Side-chain swaps in an antibody Fv against a Parabacteroides DUF3876 domain-containing protein

Target sequence: MNKIIITSILLSYCFLFLYDCKKQTDTSSIDYICGNWISIQGRPRISILSTESGYIAIVHHITVNREKYPIIYPILQTQYGTYIQAEGRIFISYSKKDSTLFLSPGGTYIREEYK

Starting Fv, numbered sequentially along each chain: VH: QVQLTESGPGLVAPSQSLSITCTVSGFSRTSYFDHWVRQPPGKGLEWLVVIVYNGRAFYNSALKSRLSISKDNSKSQVFLKMNSLQTDDTAMYYCAREAAMDYWGQGTTLTVSS VL: DIELTQSPATLSVTPGDSVSLSCRASQSISDYLHWYQQKSHESPRLLIKYASTLESGIPSRFSGSGSGTDFTLSINSVETEDFGMYFCQQVFGTTFTFGGGTKLEIK

Co-folded model of the target and the binder:
Amino acid sequence: MNKIIITSILLSYCFLFLYDCKKQTDTSSIDYICGNWISIQGRPRISILSTESGYIAIVHHITVNREKYPIIYPILQTQYGTYIQAEGRIFISYSKKDSTLFLSPGGTYIREEYK
Amino acid sequence: QVQLTESGPGLVAPSQSLSITCTVSGFSRTSYFDHWVRQPPGKGLEWLVVIVYNGRAFYNSALKSRLSISKDNSKSQVFLKMNSLQTDDTAMYYCAREAAMDYWGQGTTLTVSS
Amino acid sequence: DIELTQSPATLSVTPGDSVSLSCRASQSISDYLHWYQQKSHESPRLLIKYASTLESGIPSRFSGSGSGTDFTLSINSVETEDFGMYFCQQVFGTTFTFGGGTKLEIK
């Protein structure tokens, strides 16, 4: 009992000082959005990955000189929604019916591997 | 120098099917979007369909039941099929490439007449 | 589906005039709007992408502005080669509809 309470307190302090403390208020799995995604609006491709420390998004930028410039961002799950923490918040929603990911801002994404 | 060229039958009877081909040369990337757009004589542009490089397609909702798009990457060709043609399907048919359509073919005319 | 309304339908001007063409969307489309020029007997040509980004090779007298529902294509000091049709296109979501067009003609 004391070990569980102490661990929860330490996790809360860790998030307050290093990370968004609301990251863990929604612990629902989002494994179903993991994978490689193509922007229908011509924005850079994204990859969503599950890691030991949480979910991340990789935005696959390409410079005007055609050099690859990937940028990694954390994904946070909060009471206000799931979002990519870039310079601003990019909120994520998934349509199972259409098999599409919607980013706000950013637009509509489809899976790179289509079956 | 990128070039898109449409080819098709020119004249088709009502109720029959259209098949037209877009052939692309000089394009060096493998990740691209291909569109079909039509323009009836003296009228505006009507977007028909897009196919993404992964093979997934999205259609104009009003025409969805009559359209299909496919491609053959080894031949650099994109195909449009349209069923149940009517006289109001008479138009110039264009292929275009990329999410912002910065590459266009010269178009091919389809006339639907008995 | 998202509808685009272009106005005016026809705009008659003298070379050297500055003009603005309007495109209005039936719902917010963020900046997912492109502008095209089509001269008589030619294929369309991309002018502006993502509401305001000038396409490479397009003269700087063309500019685009707006976001959400209201978009404007501006031509500063119209030249004789600018006469023709202008179309906006929304690329929001999974459908890519065009507006009805504006004809720019010589007065």

All structures here are predicted, and every binding outcome is computed from them rather than measured.

1. Q: Heavy-chain Ser31, in CDR-H1, has no steady contact with the target. Is S31D a predicted upgrade over the starting design? A: Yes, an upgrade. Asp31 forms a salt bridge with target Arg66. That arginine also lies near heavy-chain Arg29, so the added negative charge probably eases their repulsion as well. This mutant becomes the incumbent, the best design so far.

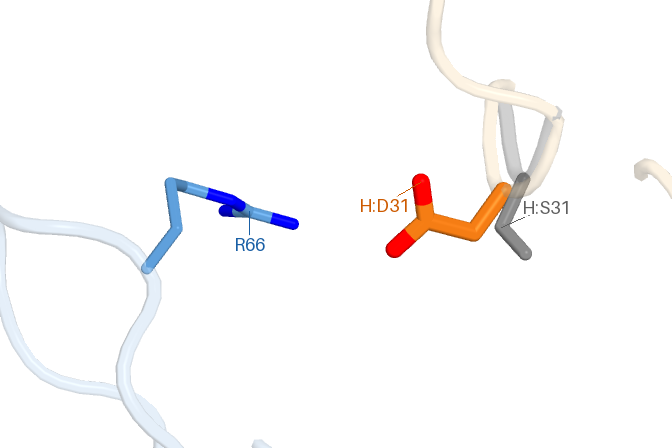
Heavy-chain S31D near target Arg66, with the old side chain gray, the new one orange and target residues blue. Throughout, dashed lines are the polar contacts of just the one model drawn; the discussion ignores those that don't recur across predictions.

2. Q: Light-chain Thr94, in CDR-L3, rests against target Ile40. Does T94I improve on the incumbent's predicted binding? A: No, it is a large step backward. The swap trades a hydroxyl for more hydrocarbon, which might seem to suit an isoleucine neighbor. But the modelled complex has no reliable arrangement, so contacts cannot explain the drop.

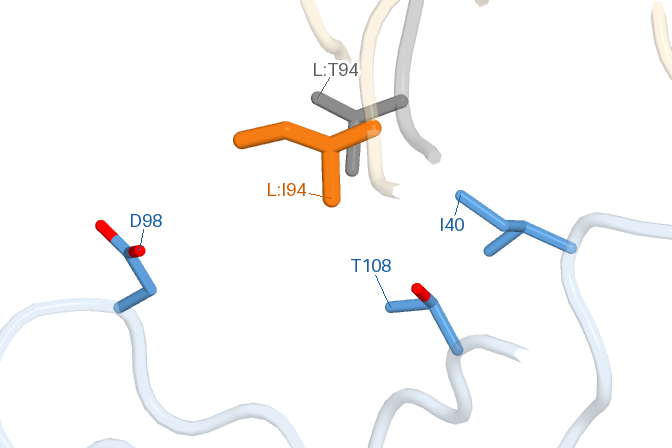
Light-chain T94I with target Ile40, Asp98 and Thr108.

3. Q: Heavy-chain Tyr53, in CDR-H2, packs against Ile38 on a target strand. Is Y53I expected to give the target a stronger partner? A: No, a much weaker one. Ile53 only grazes Ile38, and heavy-chain Arg29 and Asp31 both lose touch with target Arg66. The long, flat ring may help seat the neighboring CDR-H1 loop as well as cover Ile38.

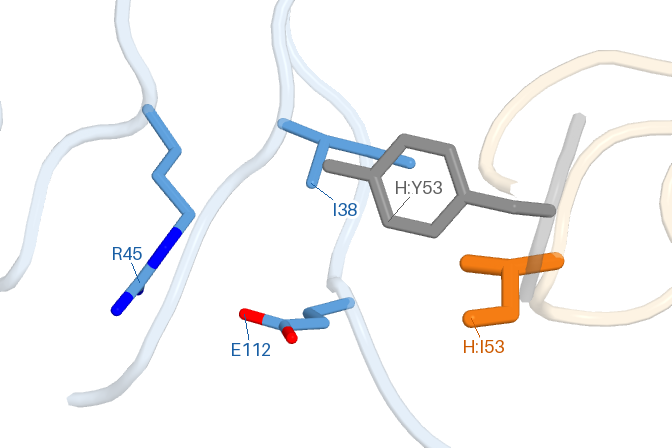
Heavy-chain Y53I with target Ile38, Arg45 and Glu112.

4. Q: Light-chain Val91, in CDR-L3, hydrogen-bonds through its backbone to target Gln41. What is the computed verdict on V91I? A: Beneficial. Ile91 keeps that bond and now also packs against Gln41. The extra carbon probably fills a small gap without disturbing the backbone. The swap joins heavy-chain S31D in the incumbent.

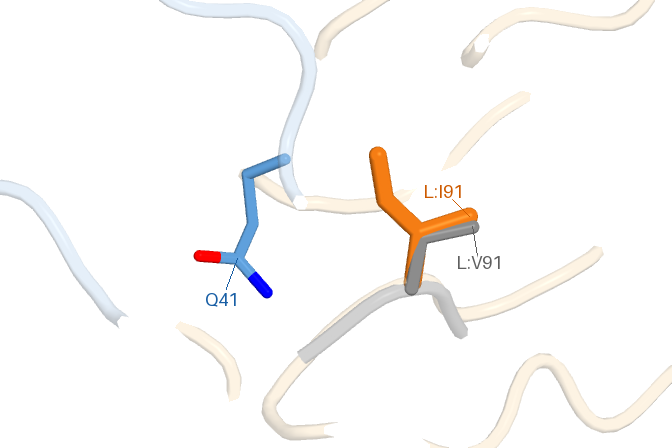
Light-chain V91I beside target Gln41.

5. Q: Heavy-chain Phe33, in CDR-H1, lies against target Ile38 and Ile40. If the incumbent acquires F33N, which way does predicted binding move? A: Sharply downward. Asn33 hydrogen-bonds to the Ile40 backbone but packs against neither isoleucine. Contacts shift elsewhere, with some gained and the salt bridge from light-chain Asp31 to target Arg43 lost. A small amide seems a poor replacement for a ring over this hydrophobic patch.

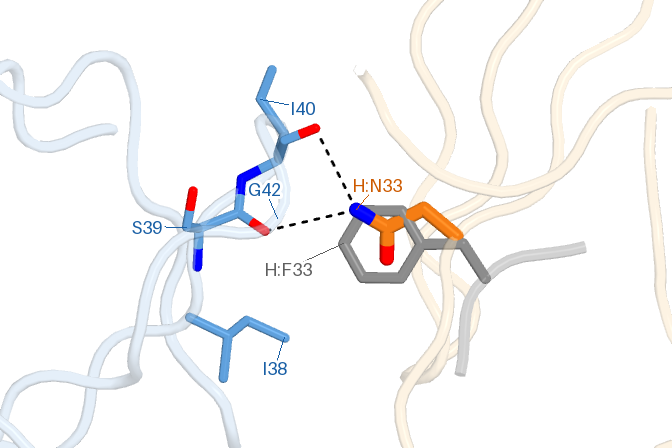
Heavy-chain F33N with target Ile38, Ser39, Ile40 and Gly42.

6. Q: Light-chain Tyr50, in CDR-L2, hydrogen-bonds to the backbone of target Gln41 and leans on Arg43. Does Y50I compromise predicted binding, strengthen it or leave it intact? A: It compromises it. Ile50 makes no lasting contact, and light-chain Asp31 loses its salt bridge to Arg43. Isoleucine probably lacks both the reach and the hydroxyl that this polar target loop favors.

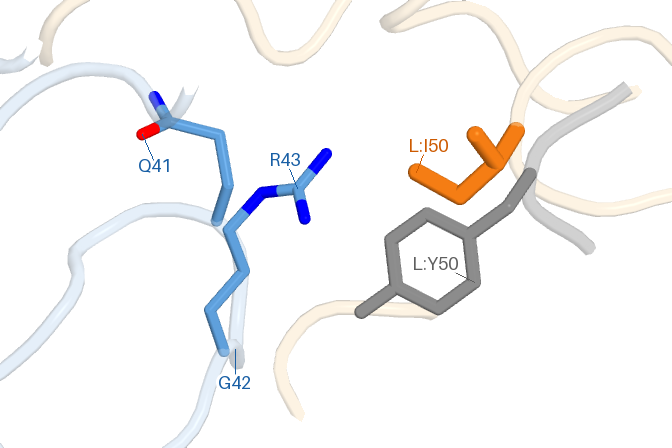
Light-chain Y50I with target Gln41, Gly42 and Arg43.

7. Q: Heavy-chain Arg29 sits near the like-charged target Arg66, and heavy-chain Phe33 covers target Ile38 and Ile40. Is R29Q with F33W a predicted upgrade? A: No, a large downgrade. Gln29 removes the like-charge pairing but hardly meets Arg66, while Trp33 packs against target Ser39 and Ile40 and leaves Ile38. The larger ring may fit poorly, though neither swap is tested alone.

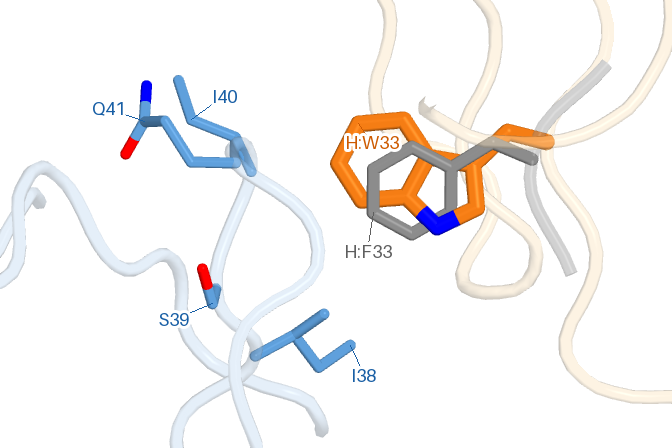
Heavy-chain F33W with target Ile38, Ser39, Ile40 and Gln41.

8. Q: Heavy-chain Tyr32 makes no steady target contact, and light-chain Phe92 only brushes target Gln41 in the incumbent. Do heavy-chain Y32H and light-chain F92G together improve predicted binding? A: Yes, they are an improvement. His32 still has no steady partner and Gly92 still just brushes Gln41, so the contacts do not explain the gain, and neither swap can be credited alone. Both enter the incumbent.

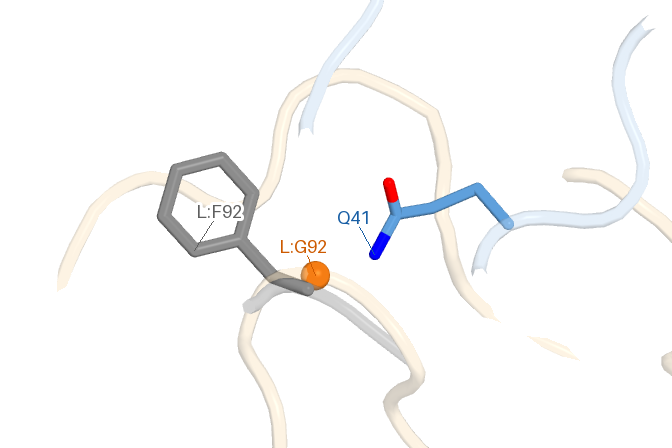
Light-chain F92G beside target Gln41.

9. Q: Heavy-chain Asn54, in CDR-H2, touches target Ile38, Glu112 and Tyr114 and hydrogen-bonds to the Arg111 backbone. Is N54Y expected to make a stronger partner? A: No, a far weaker one. Tyr54 keeps the bond but trades Tyr114 for Glu113. Heavy-chain Val52 leaves Ile38, and heavy-chain Arg56 leaves Tyr114. New polar links form to target Arg45 and Glu112, but the bulky ring probably disturbs the loop's fit more than they can repay.

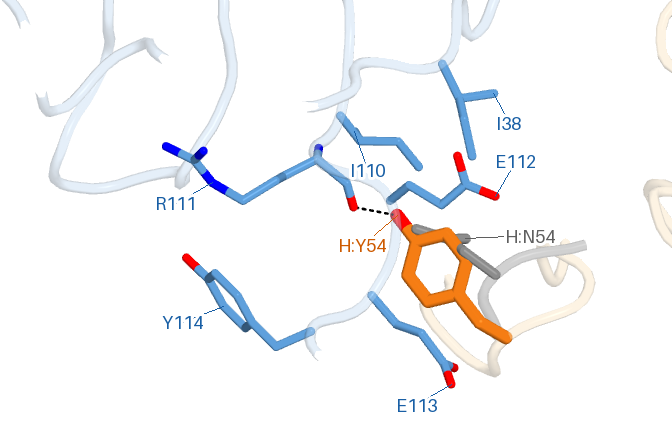
Heavy-chain N54Y with target Ile38, Arg111, Glu112, Glu113 and Tyr114.

10. Q: Heavy-chain Asp31 pairs with target Arg66, and heavy-chain Tyr53 rests on target Ile38. What is the computed verdict on D31L with Y53M? A: Detrimental. Leu31 gives up the salt bridge and packs against Ile38, while Met53 finds no steady contact. Heavy-chain Phe33, Val52 and Asn54 all lose Ile38 too. Either the missing charge or the missing ring could contribute, as mutants 1 and 3 suggest.

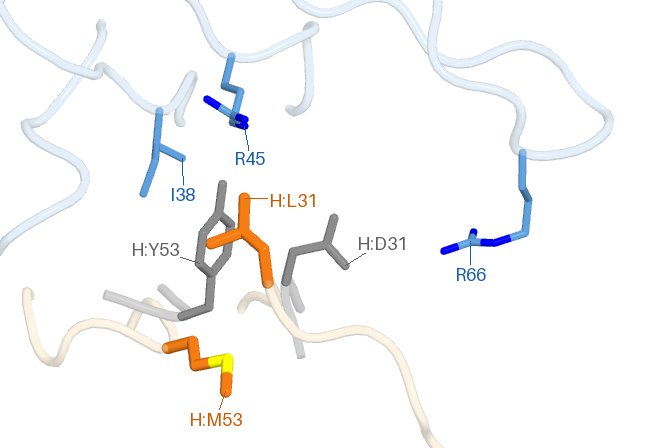
Heavy-chain D31L and Y53M with target Ile38, Arg45 and Arg66.

11. Q: Light-chain Asp31, in CDR-L1, forms a salt bridge with target Arg43, and light-chain Thr94 touches target Ile40. With D31Q and T94M, which way does predicted binding move? A: It stays about flat, so the incumbent stands. Gln31 has no steady contact, and Met94 packs against target Asp98 instead of Ile40. The salt bridge may be dispensable, or the methionine may offset its loss.

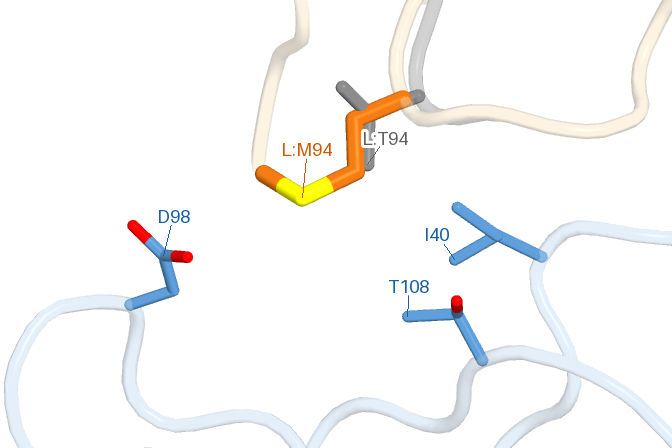
Light-chain T94M with target Ile40, Asp98 and Thr108.

12. Q: Light-chain Tyr50 still hydrogen-bonds to the backbone of target Gln41. Does Y50H compromise predicted binding, strengthen it or leave it intact? A: Binding is compromised in the model. His50 loses the bond and scarcely reaches Gln41. Histidine is aromatic and polar but shorter than tyrosine, so, as with Y50I, the likely problem is failing to bring a hydrogen-bonding group to that backbone.

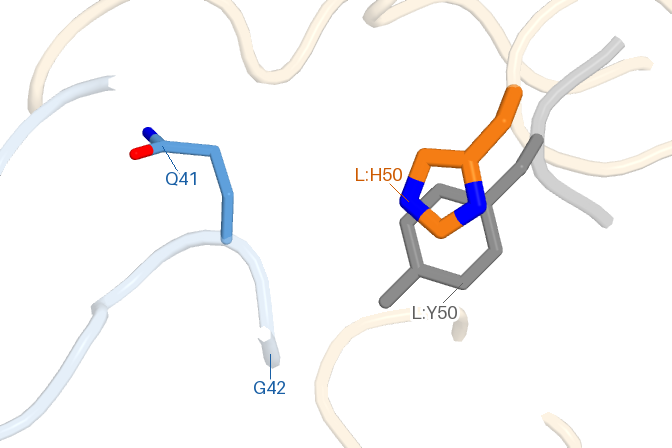
Light-chain Y50H with target Gln41 and Gly42.

13. Q: Light-chain Tyr32, in CDR-L1, packs against target Gln41 and Arg43 and hydrogen-bonds to Arg43 and the Gly106 backbone. Is Y32G a predicted upgrade? A: No, a downgrade. Gly32 retains only a faint touch on Arg43. Light-chain Thr94 and Phe96 gain packing on target Thr108 and Ile40, respectively, but this apparently cannot replace a ring and hydroxyl that link two target loops.

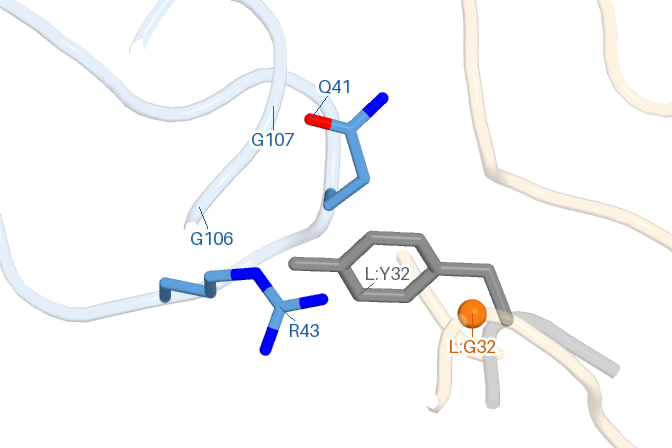
Light-chain Y32G with target Gln41, Arg43, Gly106 and Gly107.

14. Q: Heavy-chain Arg56, in CDR-H2, hydrogen-bonds to the backbones of target Asp98 and Ser99 and lies against Ile110 and Tyr114. Does R56I improve predicted binding? A: No, it is a major step backward. Ile56 keeps only Ile110, and heavy-chain Asn54 loses Tyr114. Arginine probably suits this site because its long stem packs while its tip donates hydrogen bonds, and isoleucine can only pack.

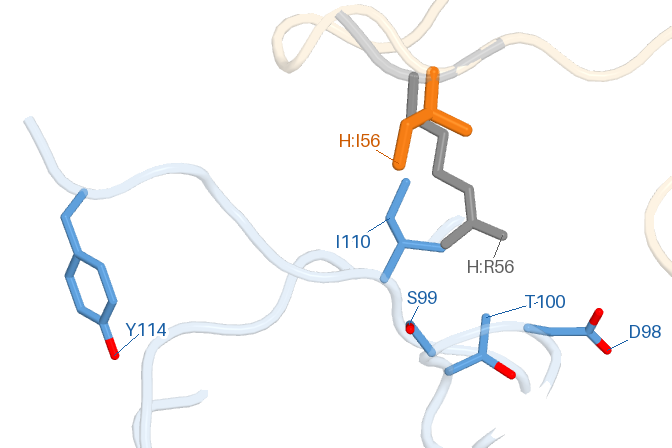
Heavy-chain R56I with target Asp98, Ser99, Ile110 and Tyr114.

15. Q: Heavy-chain Phe58, in CDR-H2, spans target Ile40 and Ile110, and light-chain Tyr50 bonds to the target Gln41 backbone. Are heavy-chain F58Y and light-chain Y50I together expected to make a stronger partner? A: No, a much weaker one. Tyr58 keeps only Ile40, and Ile50 has no stable contact. Heavy-chain Arg56 loses its bond to target Ser99, and light-chain Tyr32 stops packing against target Arg43. Y50I is unfavorable alone in mutant 6, so F58Y's share is unclear here.

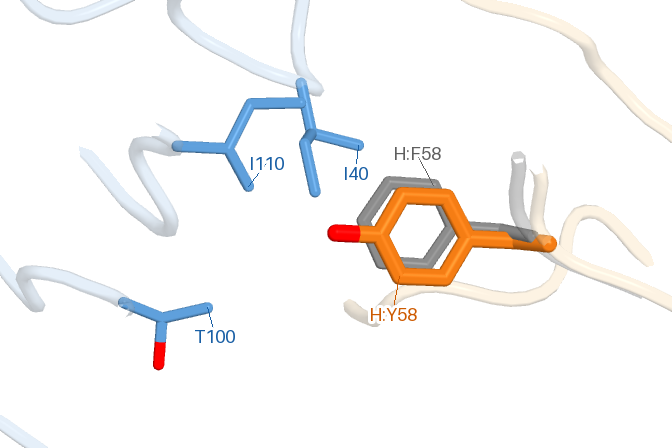
Heavy-chain F58Y with target Ile40, Thr100 and Ile110.

16. Q: Heavy-chain Phe33 still covers target Ile38 and Ile40 in an incumbent that now includes the swaps from mutant 8. What is the computed verdict on F33N in this setting? A: Detrimental, though less severely than before. Asn33 only skims Ile40 and makes no backbone bond this time. The shared loss of hydrophobic packing probably explains both results.

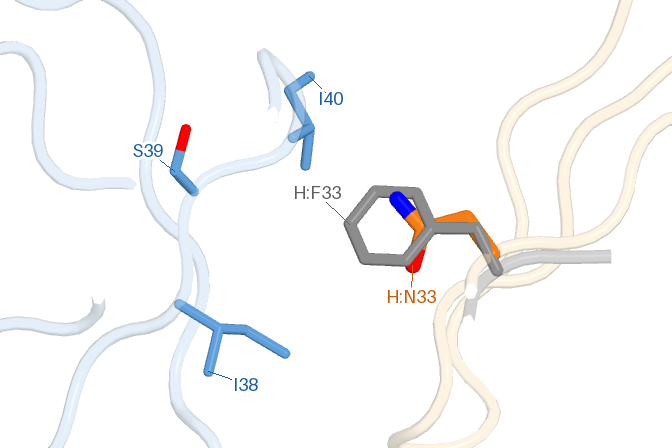
Heavy-chain F33N with target Ile38, Ser39 and Ile40.

17. Q: Light-chain Thr94 sits against target Ile40. If the incumbent acquires T94Y, where does predicted binding go? A: It stays roughly level, and the incumbent is kept. Tyr94 hydrogen-bonds to target Asp98 and Thr100 and packs against both, plus Phe102 and Thr108. However, it leaves Ile40, and light-chain Gly93 loses its backbone bond to target Gln41. The gains and losses may cancel.

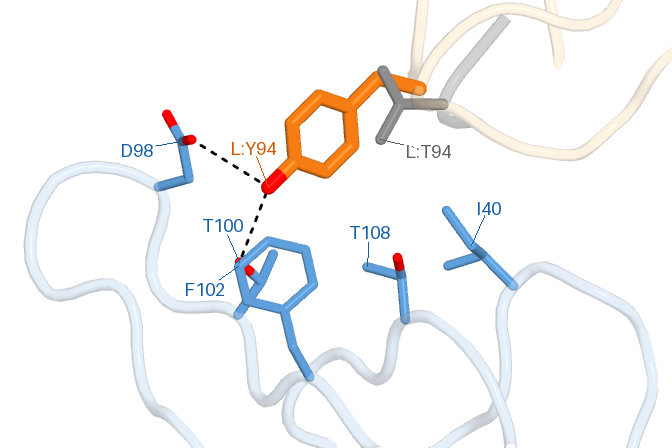
Light-chain T94Y with target Ile40, Asp98, Thr100, Phe102 and Thr108.

18. Q: Heavy-chain Phe58 packs against target Ile40 and Ile110. Does F58Y alone compromise predicted binding, strengthen it or leave it intact? A: It compromises it. Tyr58 makes only slight contact with either isoleucine, and heavy-chain Arg56 again loses its bond to target Ser99. The added hydroxyl probably shifts the ring off its hydrophobic seat and disturbs the neighboring arginine.

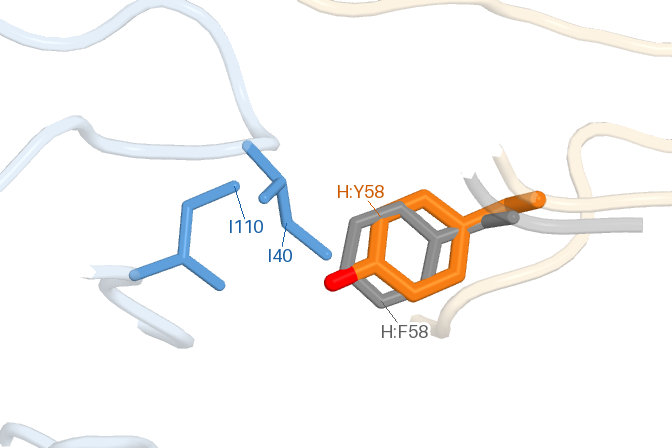
Heavy-chain F58Y with target Ile40 and Ile110.

The best design overall is mutant 8, carrying heavy-chain S31D and Y32H and light-chain V91I and F92G. Its modelled interface is confident, and it is predicted to bind far better than the starting design.

Final sequence: VH: QVQLTESGPGLVAPSQSLSITCTVSGFSRTDHFDHWVRQPPGKGLEWLVVIVYNGRAFYNSALKSRLSISKDNSKSQVFLKMNSLQTDDTAMYYCAREAAMDYWGQGTTLTVSS VL: DIELTQSPATLSVTPGDSVSLSCRASQSISDYLHWYQQKSHESPRLLIKYASTLESGIPSRFSGSGSGTDFTLSINSVETEDFGMYFCQQIGGTTFTFGGGTKLEIK

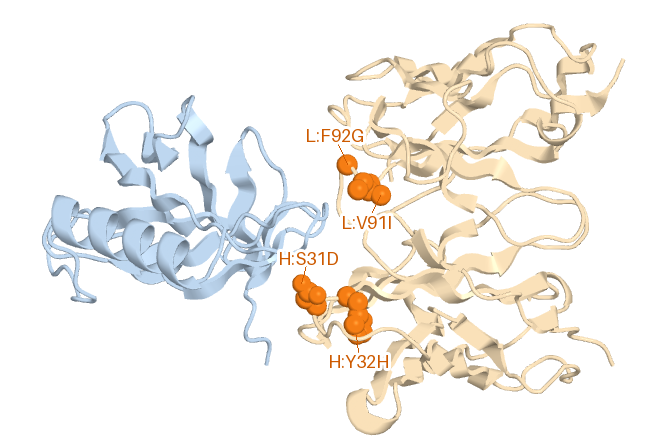
The whole final complex, with the target pale blue, the binder pale orange and the side chains that differ from the start as orange spheres.

On the heavy chain, the predictions favor aromatic cover for the target's Ile38, Ile40 and Ile110, supplied by Phe33, Tyr53 and Phe58. They also favor an acid at heavy-chain 31 facing target Arg66, a compact asparagine at 54, and an arginine at 56 that reaches the target backbone at Asp98 and Ser99.

On the light chain, they favor tyrosines at 32 and 50 to hydrogen-bond with the target's Gln41 to Arg43 loop, and isoleucine at 91 to pack against Gln41. Light-chain Gly92 and heavy-chain His32 are supported only as a pair. Light-chain 94 accepts tyrosine, or methionine alongside D31Q, with no predicted gain.

The predictions argue against isoleucine at light-chain 94, shorter side chains in place of the contacting tyrosines or heavy-chain Arg56, and a bulky ring at heavy-chain 54. They also disfavor adding polarity at heavy-chain 33 or 58, where plain phenylalanine fares best against the target's hydrophobic patch.